Fitting a minibinder to a four helix bundle protein

A site that mixes oily side chains with charged groups and exposed backbone poses a chemical problem: a binder must cover the nonpolar surface without stranding polar groups away from water. Here that site belongs to a four helix bundle protein from Bacteroidota, and its partner is a 71-residue minibinder. All structures and binding changes described are computed, and none has been checked by measurement.

The target sequence is: MTFEFSLKIIALSEELRAIHKYEMASQIFRSGTSIGANIMEAQNAESKADFIYKFKRSAKESDEFHYWLKLCEASDLHPNPSKEVHSELRSISLIISKIISSSKKG

The starting binder is: MKIKELLKEVKKEIKESKESISPDIQKIIETAKGFAEKLANSPDPEDKAFAEAILKTLAELLEELKKEKKN

Modelled complex:
């Protein structure tokens, strides 16, 4: 399973590297691609606790990635992420959060 | 509603939503559905309850996503 969102994050990280913003590029790459990576790991979850844990890790990485995006927007030294990246992140984060919430009701 | 019926409902809703939800959202939903299917086969009633809760959530999510696209 490959997240198309992760491909956009890789492209954003390469754009930052091309303008020598290596620290931000690294944070964007790691946190952003971890969102999809943790969902992929949940495919092979062996217990409900493991499944919830993987989704919770994805949610934490989503929050961190969102913070890095906001720093890019606030900085005059970094390119602004696209509106599509923000919209997709919001949708992904909401779905992950709703699935985590159902685990507390069960 | 039984887990078997919930699985059929979620599968139907995914097919109906395919053109209106992003591939990534579909992948997240399919991942949760697949895990719920695995737990549905468990003899543990707590696993079955978790599977049911997940499937109900997925059905609700798919309905909400369909509604937002029509607005």
């Amino acid at each position: 399973m490959t997240f198309e969102f992760s491909l956009k994050i890789i492209a954003l990280s390469e754009e930052l590297r091309a303008i020598h913003k290596y620290e931000m590029a690294s944070q964007i790459f790691r946190s952003g691609t971890s969102i999809g990576a943790n969902i992929m790991e949940a495919q092979n979850a062996e217990s409900k606790a493991d499944f919830i844990y993987k989704f919770k890790r994805s949610a934490k990485e989503s929050d961190e990635f969102h913070y890095w995006l906001k720093l890019c927007e606030a900085s005059d030294l970094h390119p602004n992420p696209s509106k599509e990246v923000h919209s997709e992140l919001r949708s992904i984060s909401l779905i992950i959060s709703k699935i985590i919430s159902s685990s507390k009701k069960g | 509603m039984k887990i078997k019926e919930l699985l059929k409902e979620v599968k139907k809703e995914i097919k109906e939503s395919k053109e209106s939800i992003s591939p990534d959202i579909q992948k997240i939903i399919e991942t949760a559905k697949g895990f719920a299917e695995k737990l549905a086969n468990s003899p543990d009633p707590e696993d079955k309850a978790f599977a049911e809760a997940i499937l109900k959530t997925l059905a609700e999510l798919l309905e909400e996503l369909k509604k937002e696209k029509k607005n």

Each round applies mutations to the parent sequence, meaning the best binder so far.

Is T31Q with K38L expected to enhance or reduce affinity? It is expected to reduce it greatly, so the parent sequence stays. Binder T31 rests against target I39, A42 and Q43, whereas glutamine engages only Q43, albeit with a hydrogen bond. The longer polar side chain probably suits this partly nonpolar spot poorly. Leucine at 38 also forfeits lysine's hydrogen bond to the backbone of target A45.

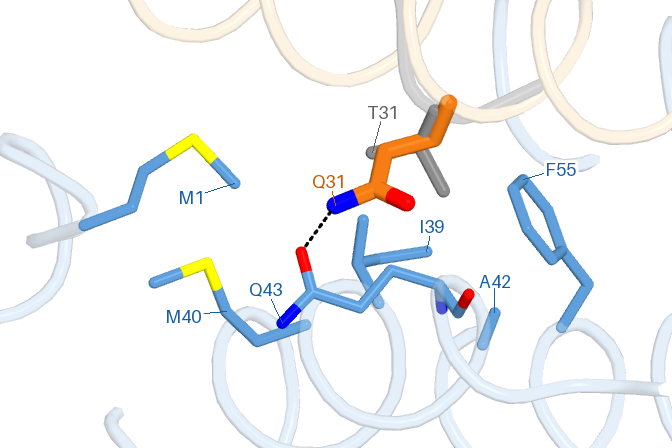
T31Q near target I39, A42 and Q43, with the old side chain gray, the new one orange and target residues blue. These views use one predicted model apiece and draw its polar contacts as dashes; the description keeps to bonds found in a majority of the models.

What would you expect if D24N, K27S, F35V and L61F were applied to the binder? Expect weaker binding, and the set is dropped. Asparagine gains a hydrogen bond to target E88, but positions 24 and 27 lose their bonds to the backbone of target E4 and T2. Those losses may outweigh the new packing of binder V35 on target Q43 and binder F61 on target L94.

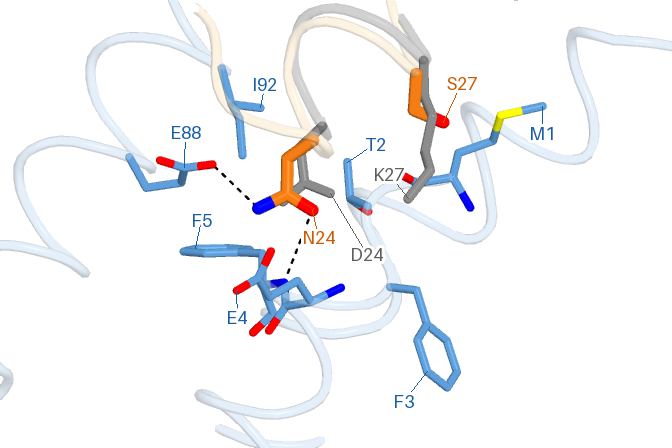
D24N and K27S beside target M1, T2, E4, F5 and E88.

How does the variant with I25L, I28V, F35H and L61I bind compared with the parent sequence? It is predicted to bind far more weakly and is discarded. No reliable bound structure emerges. In the parent sequence, all four positions touch nonpolar target residues, with binder I28 against target F3, F55, I92 and I95, so reshaping them together may undo the fit.

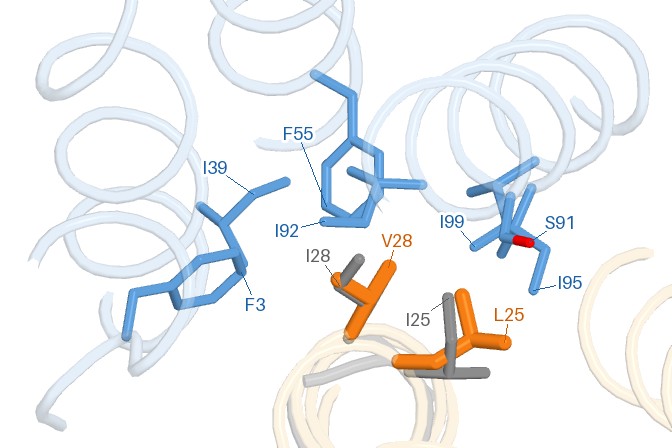
I28V and I25L with target F3, F55, S91, I92 and I95.

Would I28F with A53L tighten or loosen the grip on the target? The prediction is a much looser grip, and neither is kept. The ring at 28 reaches target I39 and I96 but leaves F55, while leucine at 53 meets target S102 and K105. Binder A32 and L58 both lose target I99, suggesting that the added bulk pushes neighboring surfaces apart.

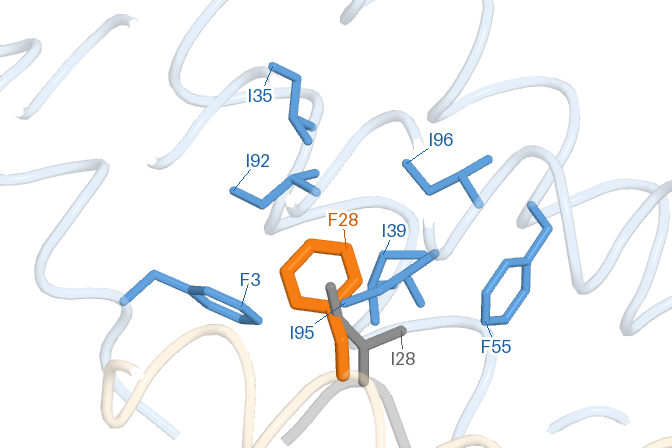
I28F among target F3, I39, F55, I92 and I96.

Would you expect I28F with E46W to loosen this binder's hold? Yes, the modelled hold loosens sharply, and the parent sequence stands. Binder E46 has no steady target contact to lose, and the variant cannot be placed with confidence. A second large setback involving I28F casts suspicion on the ring, although neither round isolates it.

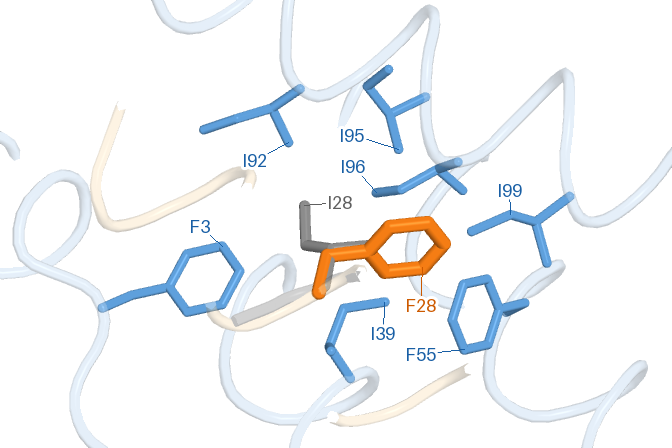
I28F laid onto the earlier design's pose, near target F3, F55, I92 and I95.

Where does the variant with K2N, D24S, T31V and L61I land relative to the parent sequence? It lands above it in predicted binding, and all four mutations are carried forward. Serine at 24 keeps the hydrogen bonds to the backbone of target E4 and F5 while removing a negative charge near target E88, which plausibly relieves repulsion. Binder S22 now bonds to that glutamate, and binder K27 to target Q43. Valine at 31 replaces threonine's hydroxyl with a methyl, keeping its neighbors and adding target F55. Position 61 retains its partners and position 2 has no steady ones, but no single mutation can claim the gain.

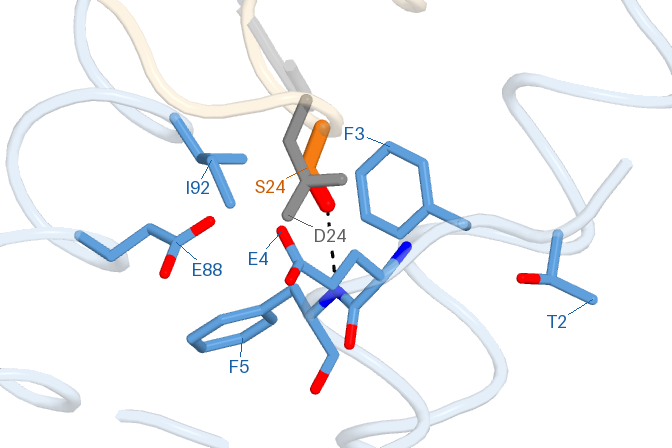
D24S beside target F3, E4, F5 and E88.

Is the combination F35Y, F50V, I61V and E64Q expected to enhance or reduce affinity? It is expected to do neither, and is not adopted. Valine at 50 gives up target K48, F51 and I52, and glutamine at 64 loses a salt bridge to target K98. A new salt bridge from binder D47 to target K48, and packing of binder I54 on target S102, may compensate.

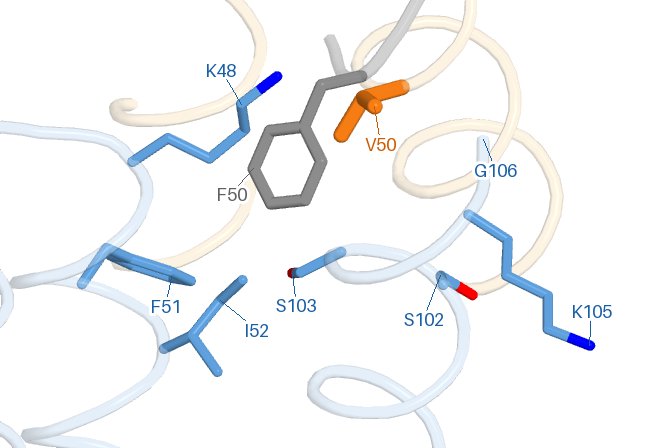
F50V with target K48, F51, I52, S103 and G106.

What would you expect from applying I25A, K27R, V31F and A53F? Expect much weaker binding, leaving the parent sequence in place. Alanine at 25 only grazes target S91 and I95, and arginine at 27 lacks lysine's hydrogen bond to target Q43. Phenylalanine at 31 leaves target I39, A42 and F55 and lies on M40 and Q43, as though too large for valine's niche. The ring at 53 adds packing on target S102 and S103, apparently too little to offset this.

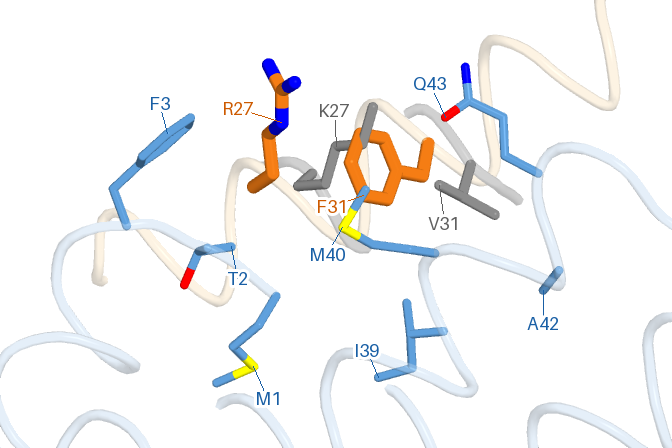
V31F and K27R near target T2, I39, M40, A42 and Q43.

How does the variant with S22L, I28K, V31P and E64K compare with the parent sequence? It is computed to bind far more weakly and is set aside. Without a trustworthy bound model, only the old contacts offer clues. Lysine at 28 would bring charge into a nonpolar cluster, and proline could distort the binder's second helix. Leucine at 22 cannot keep serine's bond to target E88, and lysine at 64 would face the like charge of target K98.

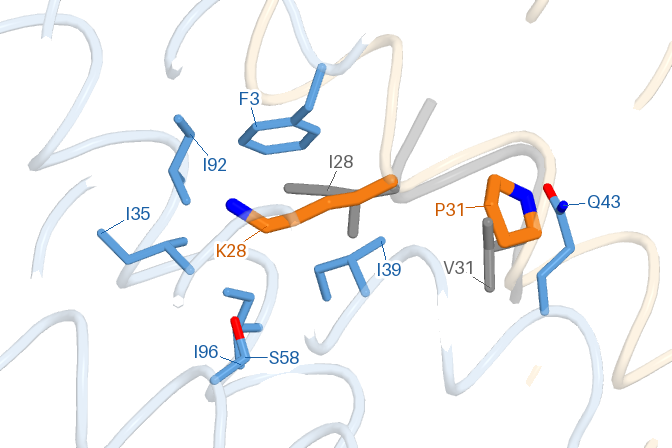
I28K and V31P laid onto the earlier design's pose, near target F3, I39, Q43 and I92.

Would I25L, T57V, I61M and E64Q tighten or loosen the grip? Neither, according to the prediction, so none is retained. Leucine at 25 covers target S91 and I95 as isoleucine does. Position 57 loses target S102, and positions 61 and 64 lose target K98, but binder I28 and I29 gain target I95, perhaps balancing the exchange.

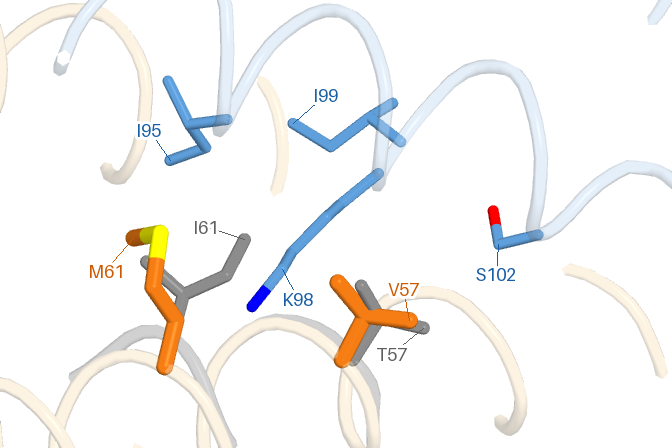
I61M and T57V facing target I95, K98, I99 and S102.

Would you expect I25Q, F35L, K38E and T57P to loosen the hold? Yes, the predicted hold is far looser, and the set is dropped. The bound arrangement is too uncertain to supply new contacts. Glutamine puts a polar group where binder I25 meets target S91 and I95, while proline may disrupt the binder's third helix opposite target K98 and S102.

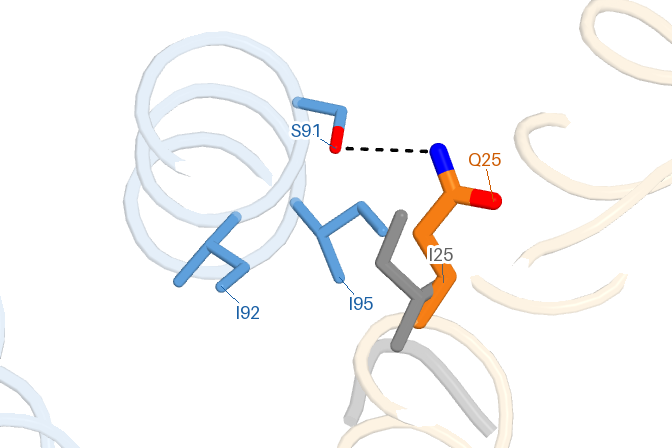
I25Q beside target S91, I92 and I95.

Where does the variant with S24T and I61T land? It is on par in computed binding, and the parent sequence remains. Threonine at 24 hydrogen bonds to target E88 and the F5 backbone, though no longer to the E4 backbone. Threonine at 61 still touches target I95 and K98. Both seem able to fill the roles of the residues they replace.

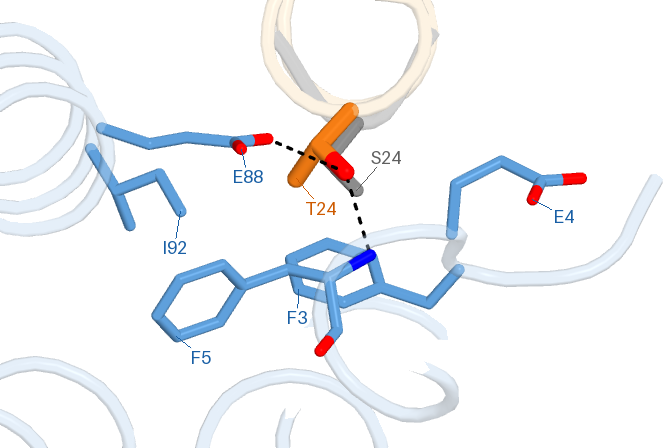
S24T with target F3, E4, F5, E88 and I92.

Are S22P, F35V, A49S and E64D together expected to enhance or reduce affinity? Little change is expected, and they are not carried forward. Proline at 22 loses the hydrogen bond to target E88. Valine at 35 keeps target F51 and trades A45, S47 and K48 for Q43, while binder L39 and E46 pick up target S47 and K48, possibly making up the difference. Aspartate at 64 preserves the salt bridge, and position 49 has no steady contact.

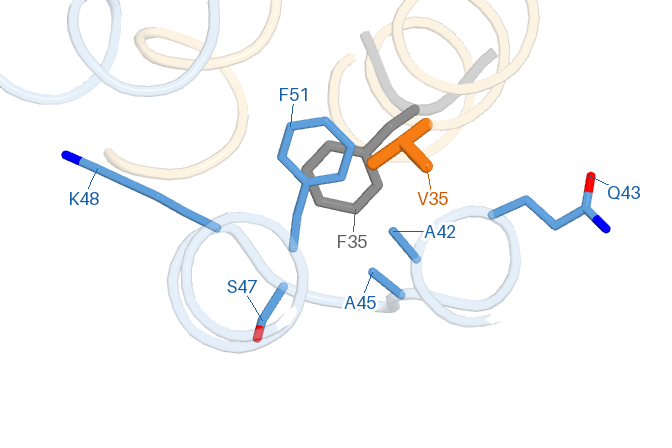
F35V near target Q43, A45, S47, K48 and F51.

What would you expect if S24Y and A53Y were introduced? Expect weaker binding, so neither is kept. Tyrosine at 24 bonds to the backbone of target G36 in place of E4 and F5, suggesting that its hydroxyl reaches too far to do serine's job. Tyrosine at 53, like alanine, merely brushes the target.

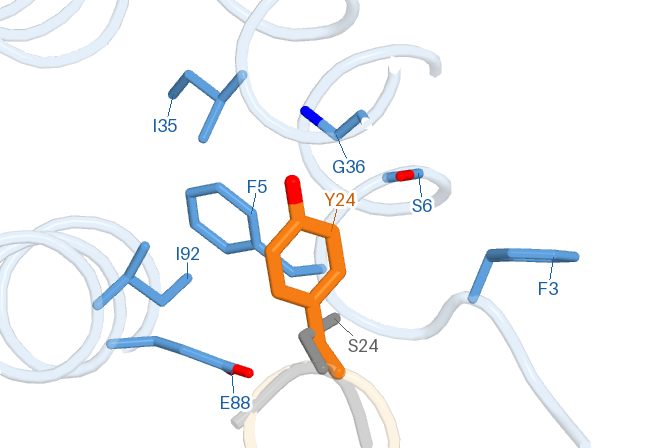
S24Y among target F3, F5, G36 and I92.

How does the variant with F35V and I54L bind compared with the parent sequence? It is predicted to bind more tightly and becomes the new parent sequence. Binder I54 only skims target F51 and I99, whereas leucine settles against both. Valine at 35 again meets target Q43 and F51, and binder L39 gains target E46 and S47, although binder K27 loses its bond to target Q43. Earlier sets containing F35V bring no gain, so leucine's different branching may be what helps, alone or together with valine.

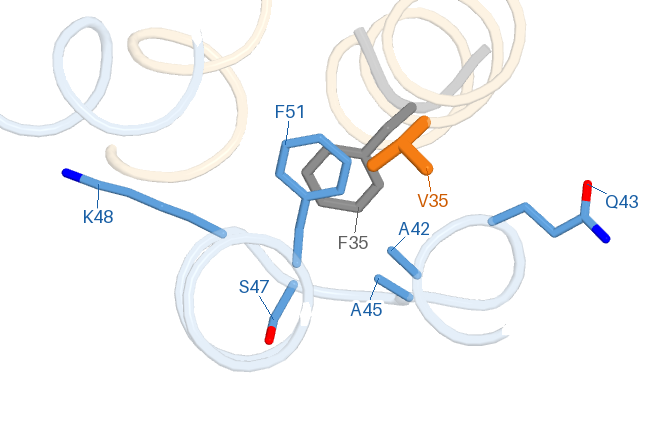
F35V with target A42, Q43, S47 and F51.

Would I25L, K27E, I28M and F50V tighten or loosen the grip? They are predicted to loosen it greatly and are discarded. No dependable complex is available to explain why. I25L and F50V each appear in an earlier neutral set, which points tentatively to reversing the charge at 27, beside target F3 and M40, or to placing flexible methionine where binder I28 meets target F3, I39, F55 and I92.

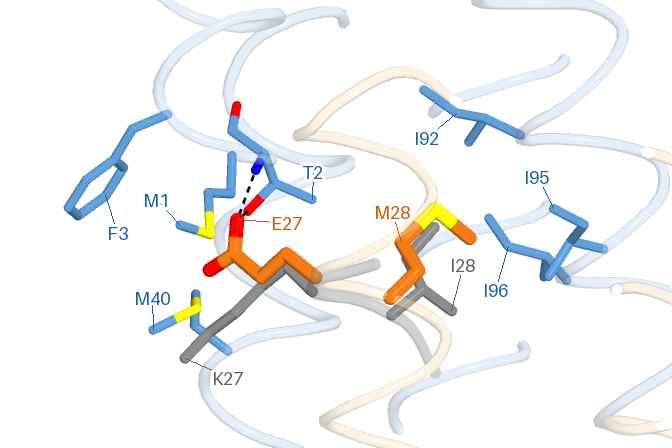
I28M and K27E near target F3, M40, I92 and I95.

The best design overall carries K2N, D24S, T31V, F35V, I54L and L61I, and is predicted to bind better than the start, with a confidently modelled interface. Its sequence is: MNIKELLKEVKKEIKESKESISPSIQKIIEVAKGVAEKLANSPDPEDKAFAEALLKTLAEILEELKKEKKN

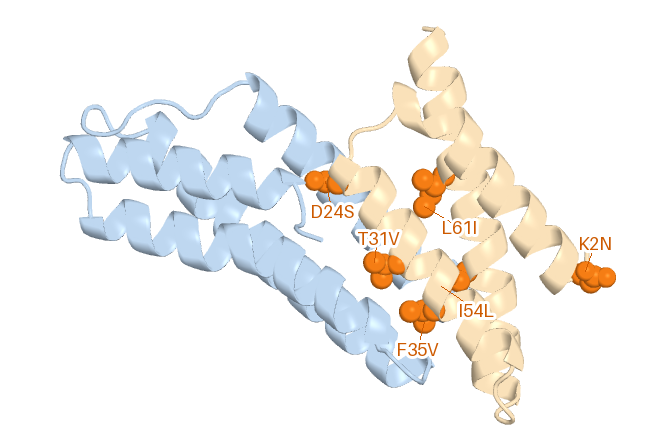
The final complex, with the target pale blue, the binder pale orange and side chains that differ from the start as orange spheres.

The predictions favor a closely fitted nonpolar center. Binder I25, I28 and V31 cover target F3, I39, F55, I92 and I95, while binder V35, F50, L54 and L58 cover target F51, I52 and I99. Isoleucine is favored at 28, where every replacement belongs to a much poorer variant, as are valine at 31 and the pairing of valine at 35 with leucine at 54. At the edge, a small hydroxyl side chain at 24 suits the target's F5 backbone and nearby E88. Binder position 61 accepts several side chains, and the salt bridge from 64 appears dispensable.

Because the mutations come in groups, the cautions are inferences. The predictions argue against aromatic bulk at binder positions 24, 28 and 31, larger residues at 53, negative charge beside target E88, polar or charged groups in the nonpolar center, and proline within the contacting helices.